User: The target is the copper chaperone CopZ from Salinibacter: MKREQAAFDVPDMKCSGCVERVQSVLSRLDGVQSAAADLEAKTATVRYDADRTSPEALLETIEEVGYSPTRA

The starting antibody Fv, numbered sequentially along each chain, is: VH: EVQLVQSGAEVKKPGSSVKVSCKASGYTFSFFAHSWVRQAPGQGLEWMGVIDLLFDTINYAQKFQGRVTITADESTSTAYMELSSLRSEDTAVYYCAREVWLEEPYLGYWGQGTLVTVSS VL: NFMLTQPHSVSESPGKTVTISCTRSSGSITSNYVQWYQQRPGSAPTTVIYENNKRPSGVPDRFSGSIDSSSNSASLTISGLKTEDEADYYCQSLDSSTGSIVFGGGTKLTVL

Folding the sequences together gives this model.
């Protein structure tokens, strides 16, 4: 297990429901230990197992549910 | 590409049940909510209910509470709607639709529709 | 809960502008976003306006949406009418108190 952390800027998270959705989809991914999103900062921070997932996969997941993330 | 492909047309007798399937492709099925909407001939759209797989919730329109059952099979990426105790008034095209949700949900992607005819 | 009321039909000539109204019966029209769907005969609906006034990719800019809080209504405006715009149009909003999606009764647009 390679424990790593990635952060993403998600400027189009506009509401508490947006935060819950981003956290939930990231938390469902295999290899994600924790996901936290911050509405005021417009960021998502993910702790993950680098043997099972990647920042690219995390970014693609946020994109799939309709947001425009960039790697922080 | 997002696709929702529904099961074929059905002819049913009053008092029976119908189960319509909606197979999803082109997206991660469990990330989204799926609604069912019907449209009687010459009539408007009528929302029946929704299953939200991300949060594990089901919500039915009050008109259909007790007669409709909405389910999903994540292993086959398929949503189902079952309507029981059918009457002639249930003759309609039944649509599945996937929600798009940024702040509030709306129905961004629709299946092709399934005609259910209830006749005696 | 609430209803959304639309005119049963509207008609206008090619090249002209038409407006379809959607009036909310109780609570404020501004409490929830309004979407608009187009449905051609024999086809599933498609979204032409979401979040009051936004267009999905591929929807021409002659489609626009607006909100009028004083009349408690939303409007879909189609300028430069084309014969291909002949369809049924539905407004839709969320009833936050029940989690239910509410459709208007639908408007048949005829382009003569």
């Amino acid at each position: 297990m390679k424990r790593e952390q990635a952060a993403f800027d998600v400027p189009d998270m506009k509401c508490s429901g947006c935060v819950e959705r981003v956290q939930s989809v990231l938390s469902r991914l295999d290899g994600v230990q924790s996901a936290a999103a911050d509405l005021e900062a417009k960021t998502a921070t993910v702790r993950y197992d680098a043997d099972r997932t990647s920042p690219e996969a995390l970014l693609e997941t946020i994109e799939e549910v309709g947001y425009s993330p960039t790697r922080a | 590409e997002v696709q929702l492909v529904q099961s074929g047309a059905e002819v049913k007798k009053p008092g029976s049940s119908v189960k319509v399937s909606c197979k999803a492709s082109g997206y991660t099925f469990s990330f989204f909510a799926h609604s069912w909407v019907r449209q009687a001939p010459g009539q408007g759209l009528e929302w029946m209910g929704v299953i939200d797989l991300l949060f594990d919730t089901i919500n039915y329109a009050q008109k259909f509470q007790g007669r409709v059952t909405i389910t999903a099979d994540e292993s086959t990426s398929t949503a189902y709607m079952e309507l029981s105790s059918l009457r002639s008034e249930d003759t309609a095209v039944y649509y599945c639709a996937r929600e798009v949700w940024l702040e509030e949900p709306y129905l961004g992607y629709w299946g092709q529709g399934t005609l259910v005819t209830v006749s005696s | 809960n609430f209803m959304l009321t639309q005119p049963h039909s509207v008609s206008e000539s090619p090249g002209k502008t038409v407006t379809i109204s959607c009036t909310r019966s109780s609570g404020s029209i501004t409490s929830n976003y309004v979407q608009w769907y187009q449905q051609r005969p024999g086809s599933a609906p498609t979204t032409v306006i979401y979040e009051n006034n936004k267009r999905p990719s591929g929807v021409p800019d002659r489609f626009s949406g607006s909100i009028d809080s004083s009349s408690n209504s939303a409007s879909l405006t189609i300028s430069g009418l084309k014969t291909e715009d002949e369809a049924d149009y539905y407004c839709q909003s969320l009833d936050s108190s029940t989690g239910s999606i509410v459709f208007g009764g639908g408007t048949k647009l005829t382009v003569l």

Expert: Every structure and outcome here is predicted, and none is measured.

User: Would swapping the starting design for the VH Y27F, F31Y, L54I and L102D variant improve our hit?

Expert: No, a large predicted setback. Originally, VH Phe31 and Leu54 share target Val25 and Arg28, VH Leu102 rests on target Gly66 and Tyr67, and VH Tyr27 grazes target Glu64. The variant cannot be placed reliably, so the cause is unclear.

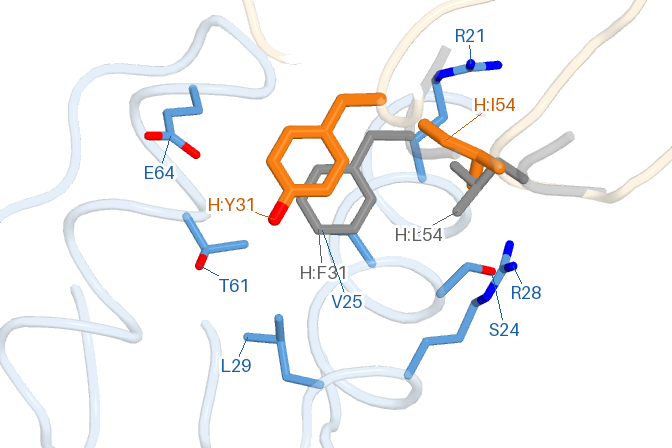
VH F31Y and L54I, with old side chains gray, new ones orange and target residues, including Arg21, Val25 and Arg28, blue. Only one of the repeated predictions is pictured each time, with dashes for its possible hydrogen bonds; some don't hold up in repeat predictions, and the text doesn't count them.

User: Is the VH S30G and W101F variant worse at binding than the running best?

Expert: No, it is predicted to be better, and both mutations carry forward. VH Phe101 lies against target Arg21, as tryptophan did. Target Arg28, which VH Ser30 only brushed, gains a backbone hydrogen bond from VH Gly30 and a salt bridge with VH Glu74, while losing its bond to VH Leu54. A like-charge pairing of VL Lys54 and target Lys14 also disappears.

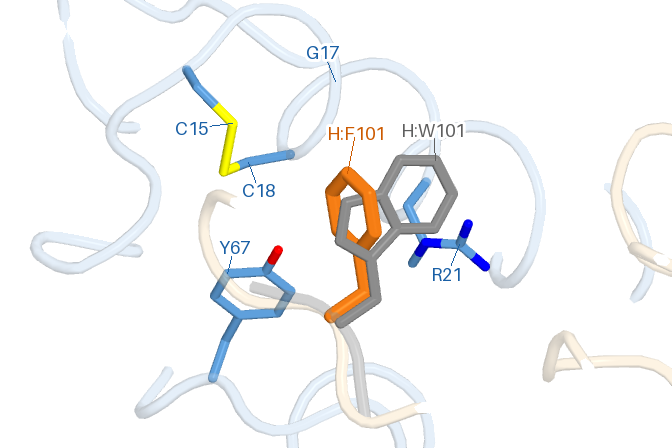
VH W101F with target Gly17, Arg21 and Tyr67.

User: Any binding benefit from VH L53A, I58T and V100Q with VL G99D?

Expert: Yes, a predicted benefit, making this the running best. The contacts don't explain it: VH 53 loses its backbone hydrogen bond to target Arg28, and the other positions make no lasting target contact before or after.

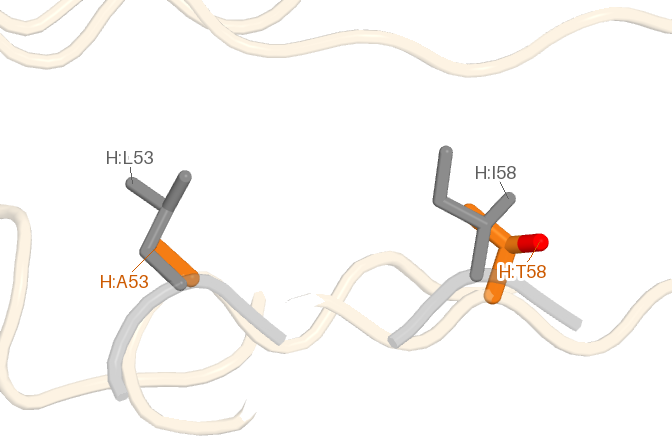
VH L53A and I58T, with no target residue close enough to draw.

User: VH A53L with F101W would impair recognition of the target. True?

Expert: True, predicted recognition suffers. These reversions restore the backbone bond from VH 53 to target Arg28, and either ring at VH 101 meets target Gly17 and Arg21. The contacts offer no clear cause, though the extra bulk may fit less well.

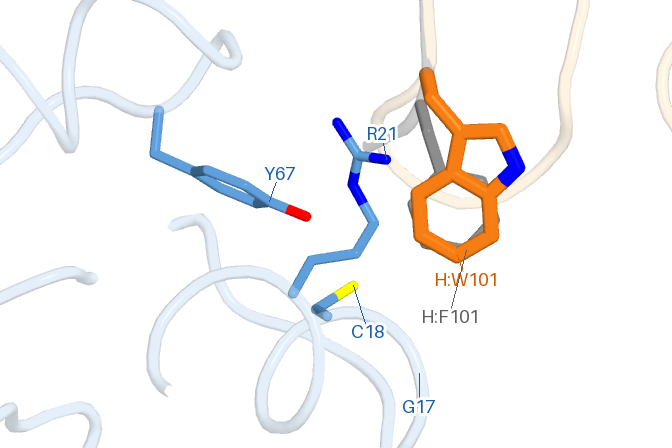
VH F101W with target Gly17, Cys18 and Arg21.

User: Is VH G30S, A53L, F101W and L102S predicted to strengthen or weaken binding?

Expert: Predicted to weaken it greatly. Beyond the previous round's reversions, VH Ser30 skims target Arg28 as glycine did. VH Ser102 keeps the backbone bond to target Tyr67 but loses leucine's packing against that residue and Gly66, which may explain the larger drop.

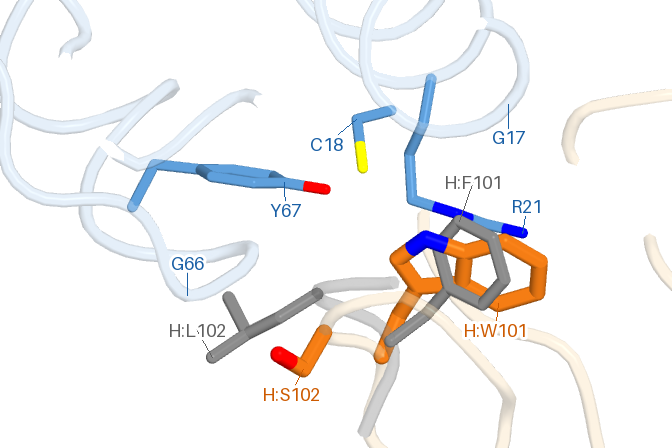
VH F101W and L102S with target Arg21, Gly66 and Tyr67.

User: Would swapping the running best for the VH F31I, F32L and D52L variant improve our hit?

Expert: No, a large predicted setback, with no dependable pose. In the running best, both phenylalanines cover target Glu64 and Val65, and VH Asp52 forms a salt bridge with target Arg21. Removing two rings and that charge probably strips away too much support.

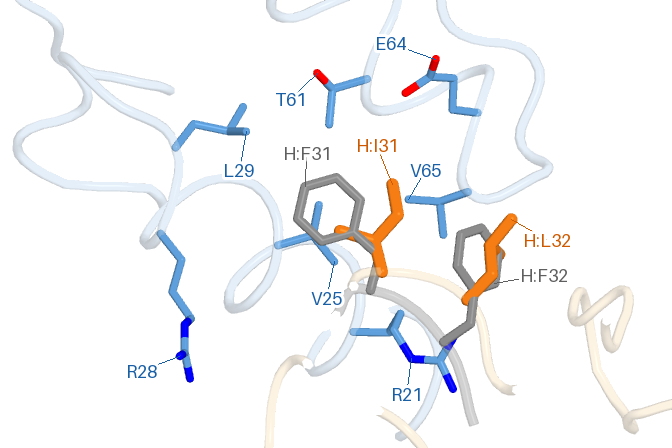
VH F31I and F32L with target Val25, Glu64 and Val65.

User: Is the VH L54W and L102M variant worse at binding than the running best?

Expert: Yes, it is predicted to be far worse, and its placement is uncertain. VH Leu54 fits along the target helix at Arg21, Ser24, Val25 and Arg28, where tryptophan may be too bulky. The methionine could also contribute.

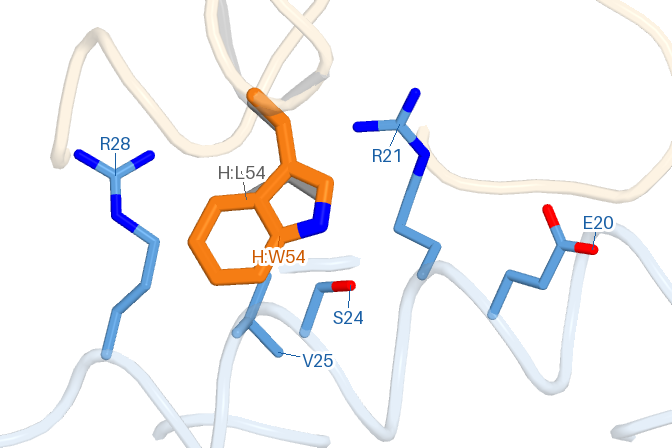
VH L54W laid onto the earlier design's pose, with target Arg21, Ser24, Val25 and Arg28.

User: Any binding benefit from VH F31I with F101W?

Expert: None, it's a major predicted liability. At VH 31, isoleucine keeps target Val25 and Glu64 and adds Arg28, but loses Thr61 and Val65. VH 101 also loses target Gly17. Isoleucine seems too short to span the patch, though its effect isn't isolated.

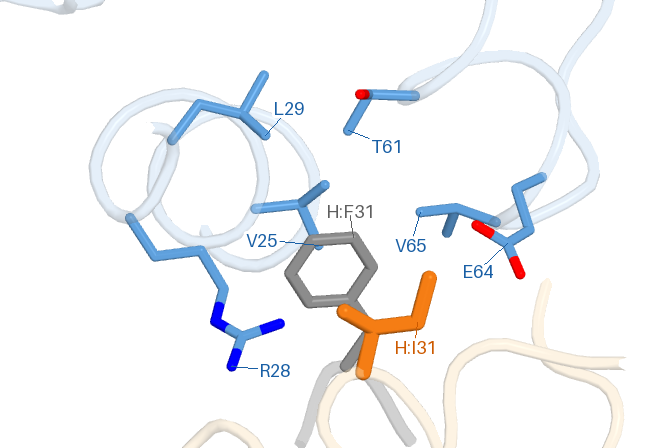
VH F31I with target Val25, Thr61 and Val65.

User: VH F31L with L102Y would impair recognition. True?

Expert: True, predicted recognition falls sharply, and no convincing complex emerges. Leucine may lack the reach of VH Phe31 across target Val25, Thr61 and Val65, while tyrosine may crowd the target loop at Gly66 and Tyr67.

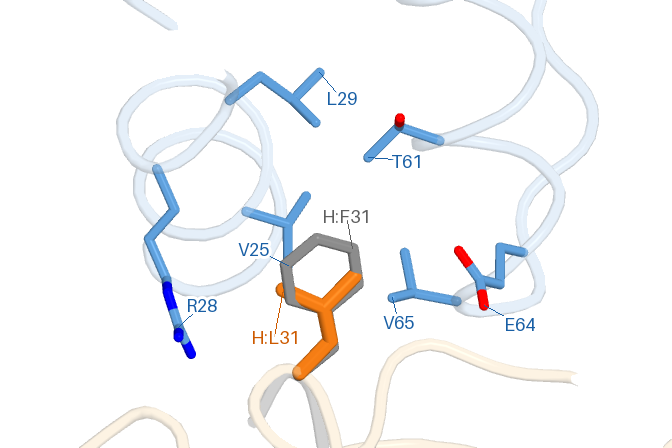
VH F31L with target Val25, Thr61 and Val65.

User: Should VH L102S and P105D with VL T30G strengthen or weaken binding?

Expert: They are predicted to weaken it greatly. VH 102 loses both its packing and its backbone bond to target Tyr67. The other two positions stay off the target, although replacing the rigid proline might loosen CDR-H3.

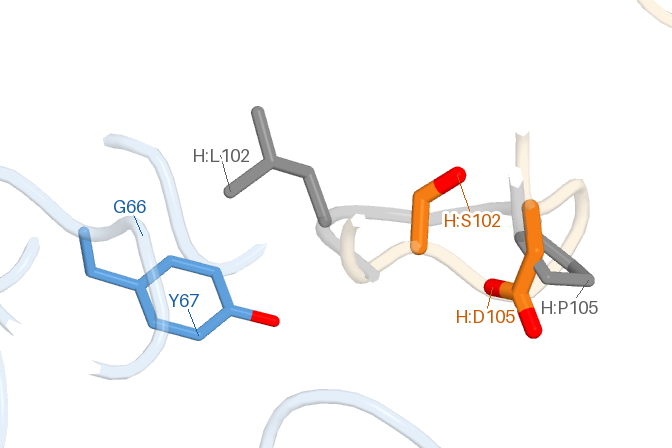
VH L102S and P105D with target Gly66 and Tyr67.

User: Would adopting VH F31I, D52E and L102W improve our hit?

Expert: No, a large predicted setback, without a trustworthy pose. Glutamate keeps the charge of VH Asp52, but its extra length may misalign the salt bridge to target Arg21. Two packing residues change alongside it, so no single mutation can be blamed.

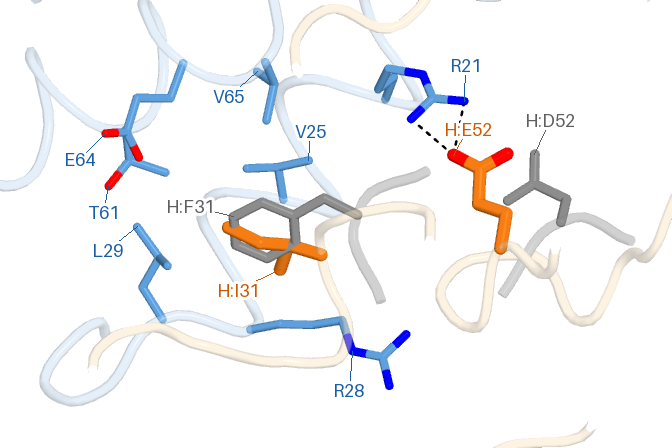
VH F31I and D52E with target Arg21, Val25 and Glu64.

User: Does the VH F32D and L102W variant bind worse than the running best?

Expert: Yes, far worse in the prediction, with no settled pose. Aspartate would put a negative charge beside target Glu64, where VH Phe32 provided a nonpolar face. Tryptophan may also overfill the place of VH Leu102.

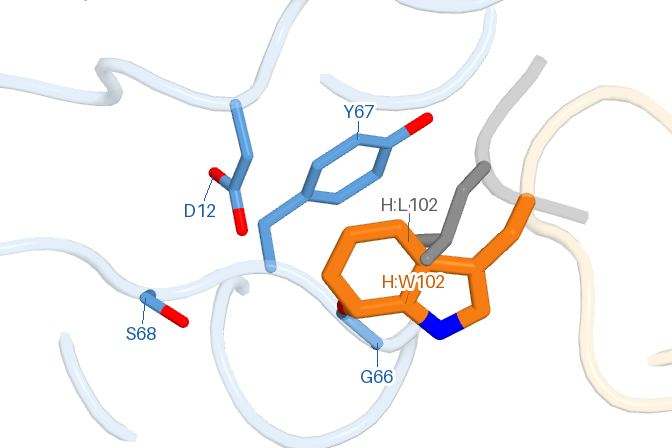
VH L102W with target Asp12, Gly66, Tyr67 and Ser68.

User: Any binding benefit from VH G30Q, F31R, F32R and L102W?

Expert: None, it's a severe predicted liability, and the binding geometry is unresolved. Arginines might seem suited to target Glu64, but the rings they replace also cover target Val65, so this patch may prefer nonpolar partners. The other two mutations cloud that inference.

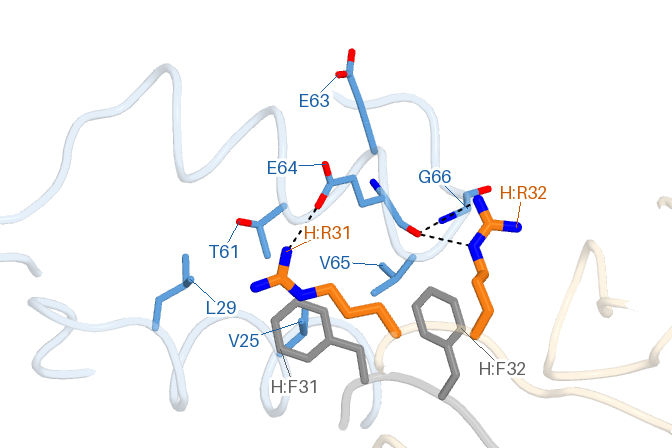
VH F31R and F32R with target Val25, Glu64 and Val65.

User: VH G30S, F32I, F101N and E103Y would impair recognition. True?

Expert: True, predicted recognition is badly impaired. VH Ser30 gains a hydrogen bond to target Arg28, and VH Tyr103 retains target Lys14 and Cys15. However, VH 31 and 32 stop packing against target Glu64, VH 101 leaves target Gly17 and Arg21, and VH Leu102 loses its bond to target Tyr67. Those losses probably outweigh the gain.

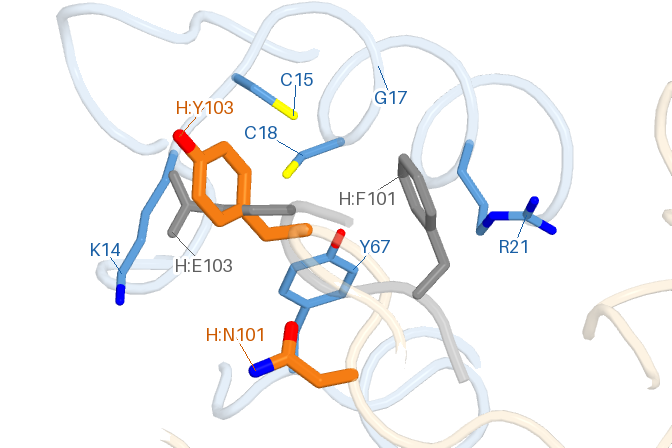
VH F101N and E103Y with target Lys14, Cys15, Gly17 and Arg21.

User: Is VH Y27H, G30K and L102H predicted to strengthen or weaken binding?

Expert: Predicted to weaken it greatly. VH 27 still only grazes target Glu64, but VH Lys30 presses a like charge against target Arg28, and VH His102 gives up target Gly66. VH Phe31, Leu54 and Glu103 also lose packing against target Glu64, Arg28 and Cys15, respectively, suggesting a wider disturbance.

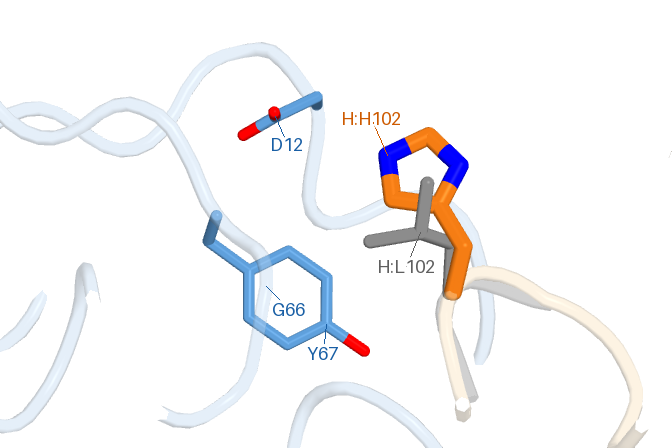
VH L102H with target Asp12, Gly66 and Tyr67.

User: Would swapping the running best for the VH A33G, Y106F and G108A variant improve our hit?

Expert: Yes, a predicted improvement, and all three are kept. VH 33 gives up a glancing contact with target Arg21, and none of the new residues steadily touches the target. Elsewhere, VH Gln100 gains a hydrogen bond to the backbone of target Val65, while VH Leu102 stops packing against target Tyr67. The benefit may come indirectly, through loop shape.

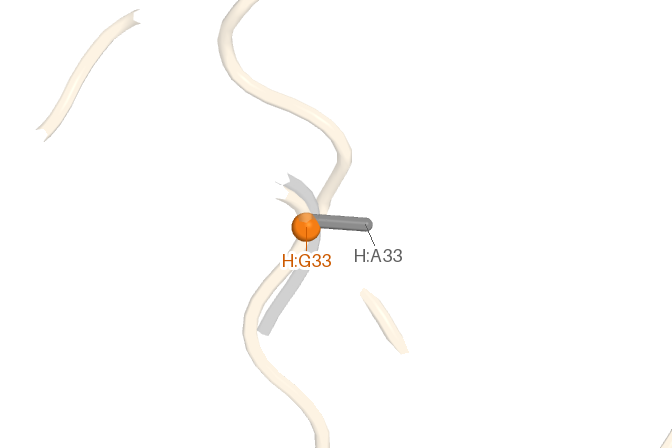
VH A33G, with no target residue close enough to draw.

User: Which design is best overall, and what does this target want from a binder?

Expert: The best, predicted to bind far better than the start, carries VH S30G, A33G, L53A, I58T, V100Q, W101F, Y106F and G108A with VL G99D: VH: EVQLVQSGAEVKKPGSSVKVSCKASGYTFGFFGHSWVRQAPGQGLEWMGVIDALFDTTNYAQKFQGRVTITADESTSTAYMELSSLRSEDTAVYYCAREQFLEEPFLAYWGQGTLVTVSS VL: NFMLTQPHSVSESPGKTVTISCTRSSGSITSNYVQWYQQRPGSAPTTVIYENNKRPSGVPDRFSGSIDSSSNSASLTISGLKTEDEADYYCQSLDSSTDSIVFGGGTKLTVL

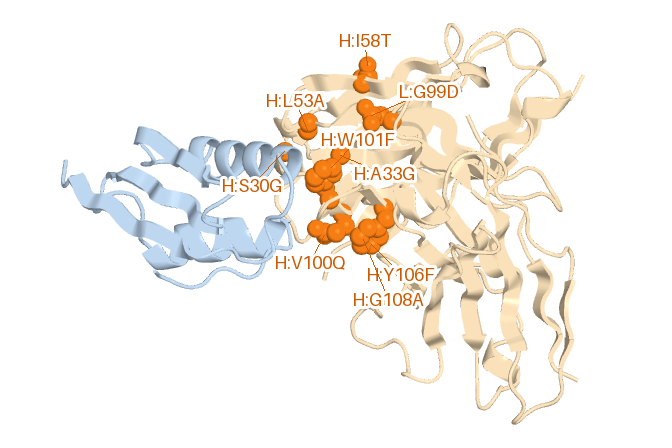
The final complex, with the target pale blue, the binder pale orange and side chains that differ from the start as orange spheres.

The predictions favor an interface carried by VH, with nonpolar side chains over the target's helices. VH Phe31 and Phe32 cover the patch around target Val25, Glu64 and Val65, VH Leu54 and Phe55 lie along target Arg21 and Ser24, and VH Phe101 meets target Gly17 and Arg21. At the target's loops, VH Leu102 rests on Gly66 and makes a backbone bond to Tyr67, while VH Glu103 lies against target Lys14 and Cys15.

Polar contacts complete the site. Acidic VH Asp52 and Glu74 pair with target Arg21 and Arg28, respectively, and VH Thr28 and Gln100 hydrogen-bond to target Glu64 and Val65. Small residues at VH 30, 33 and 53 accompany the gains.

The predictions disfavor replacing the phenylalanines at VH 31, 32 and 101, the leucines at VH 54 and 102 or the aspartate at VH 52, and placing positive charge beside target Arg28. Since every round combines mutations, these preferences for individual positions remain inferences.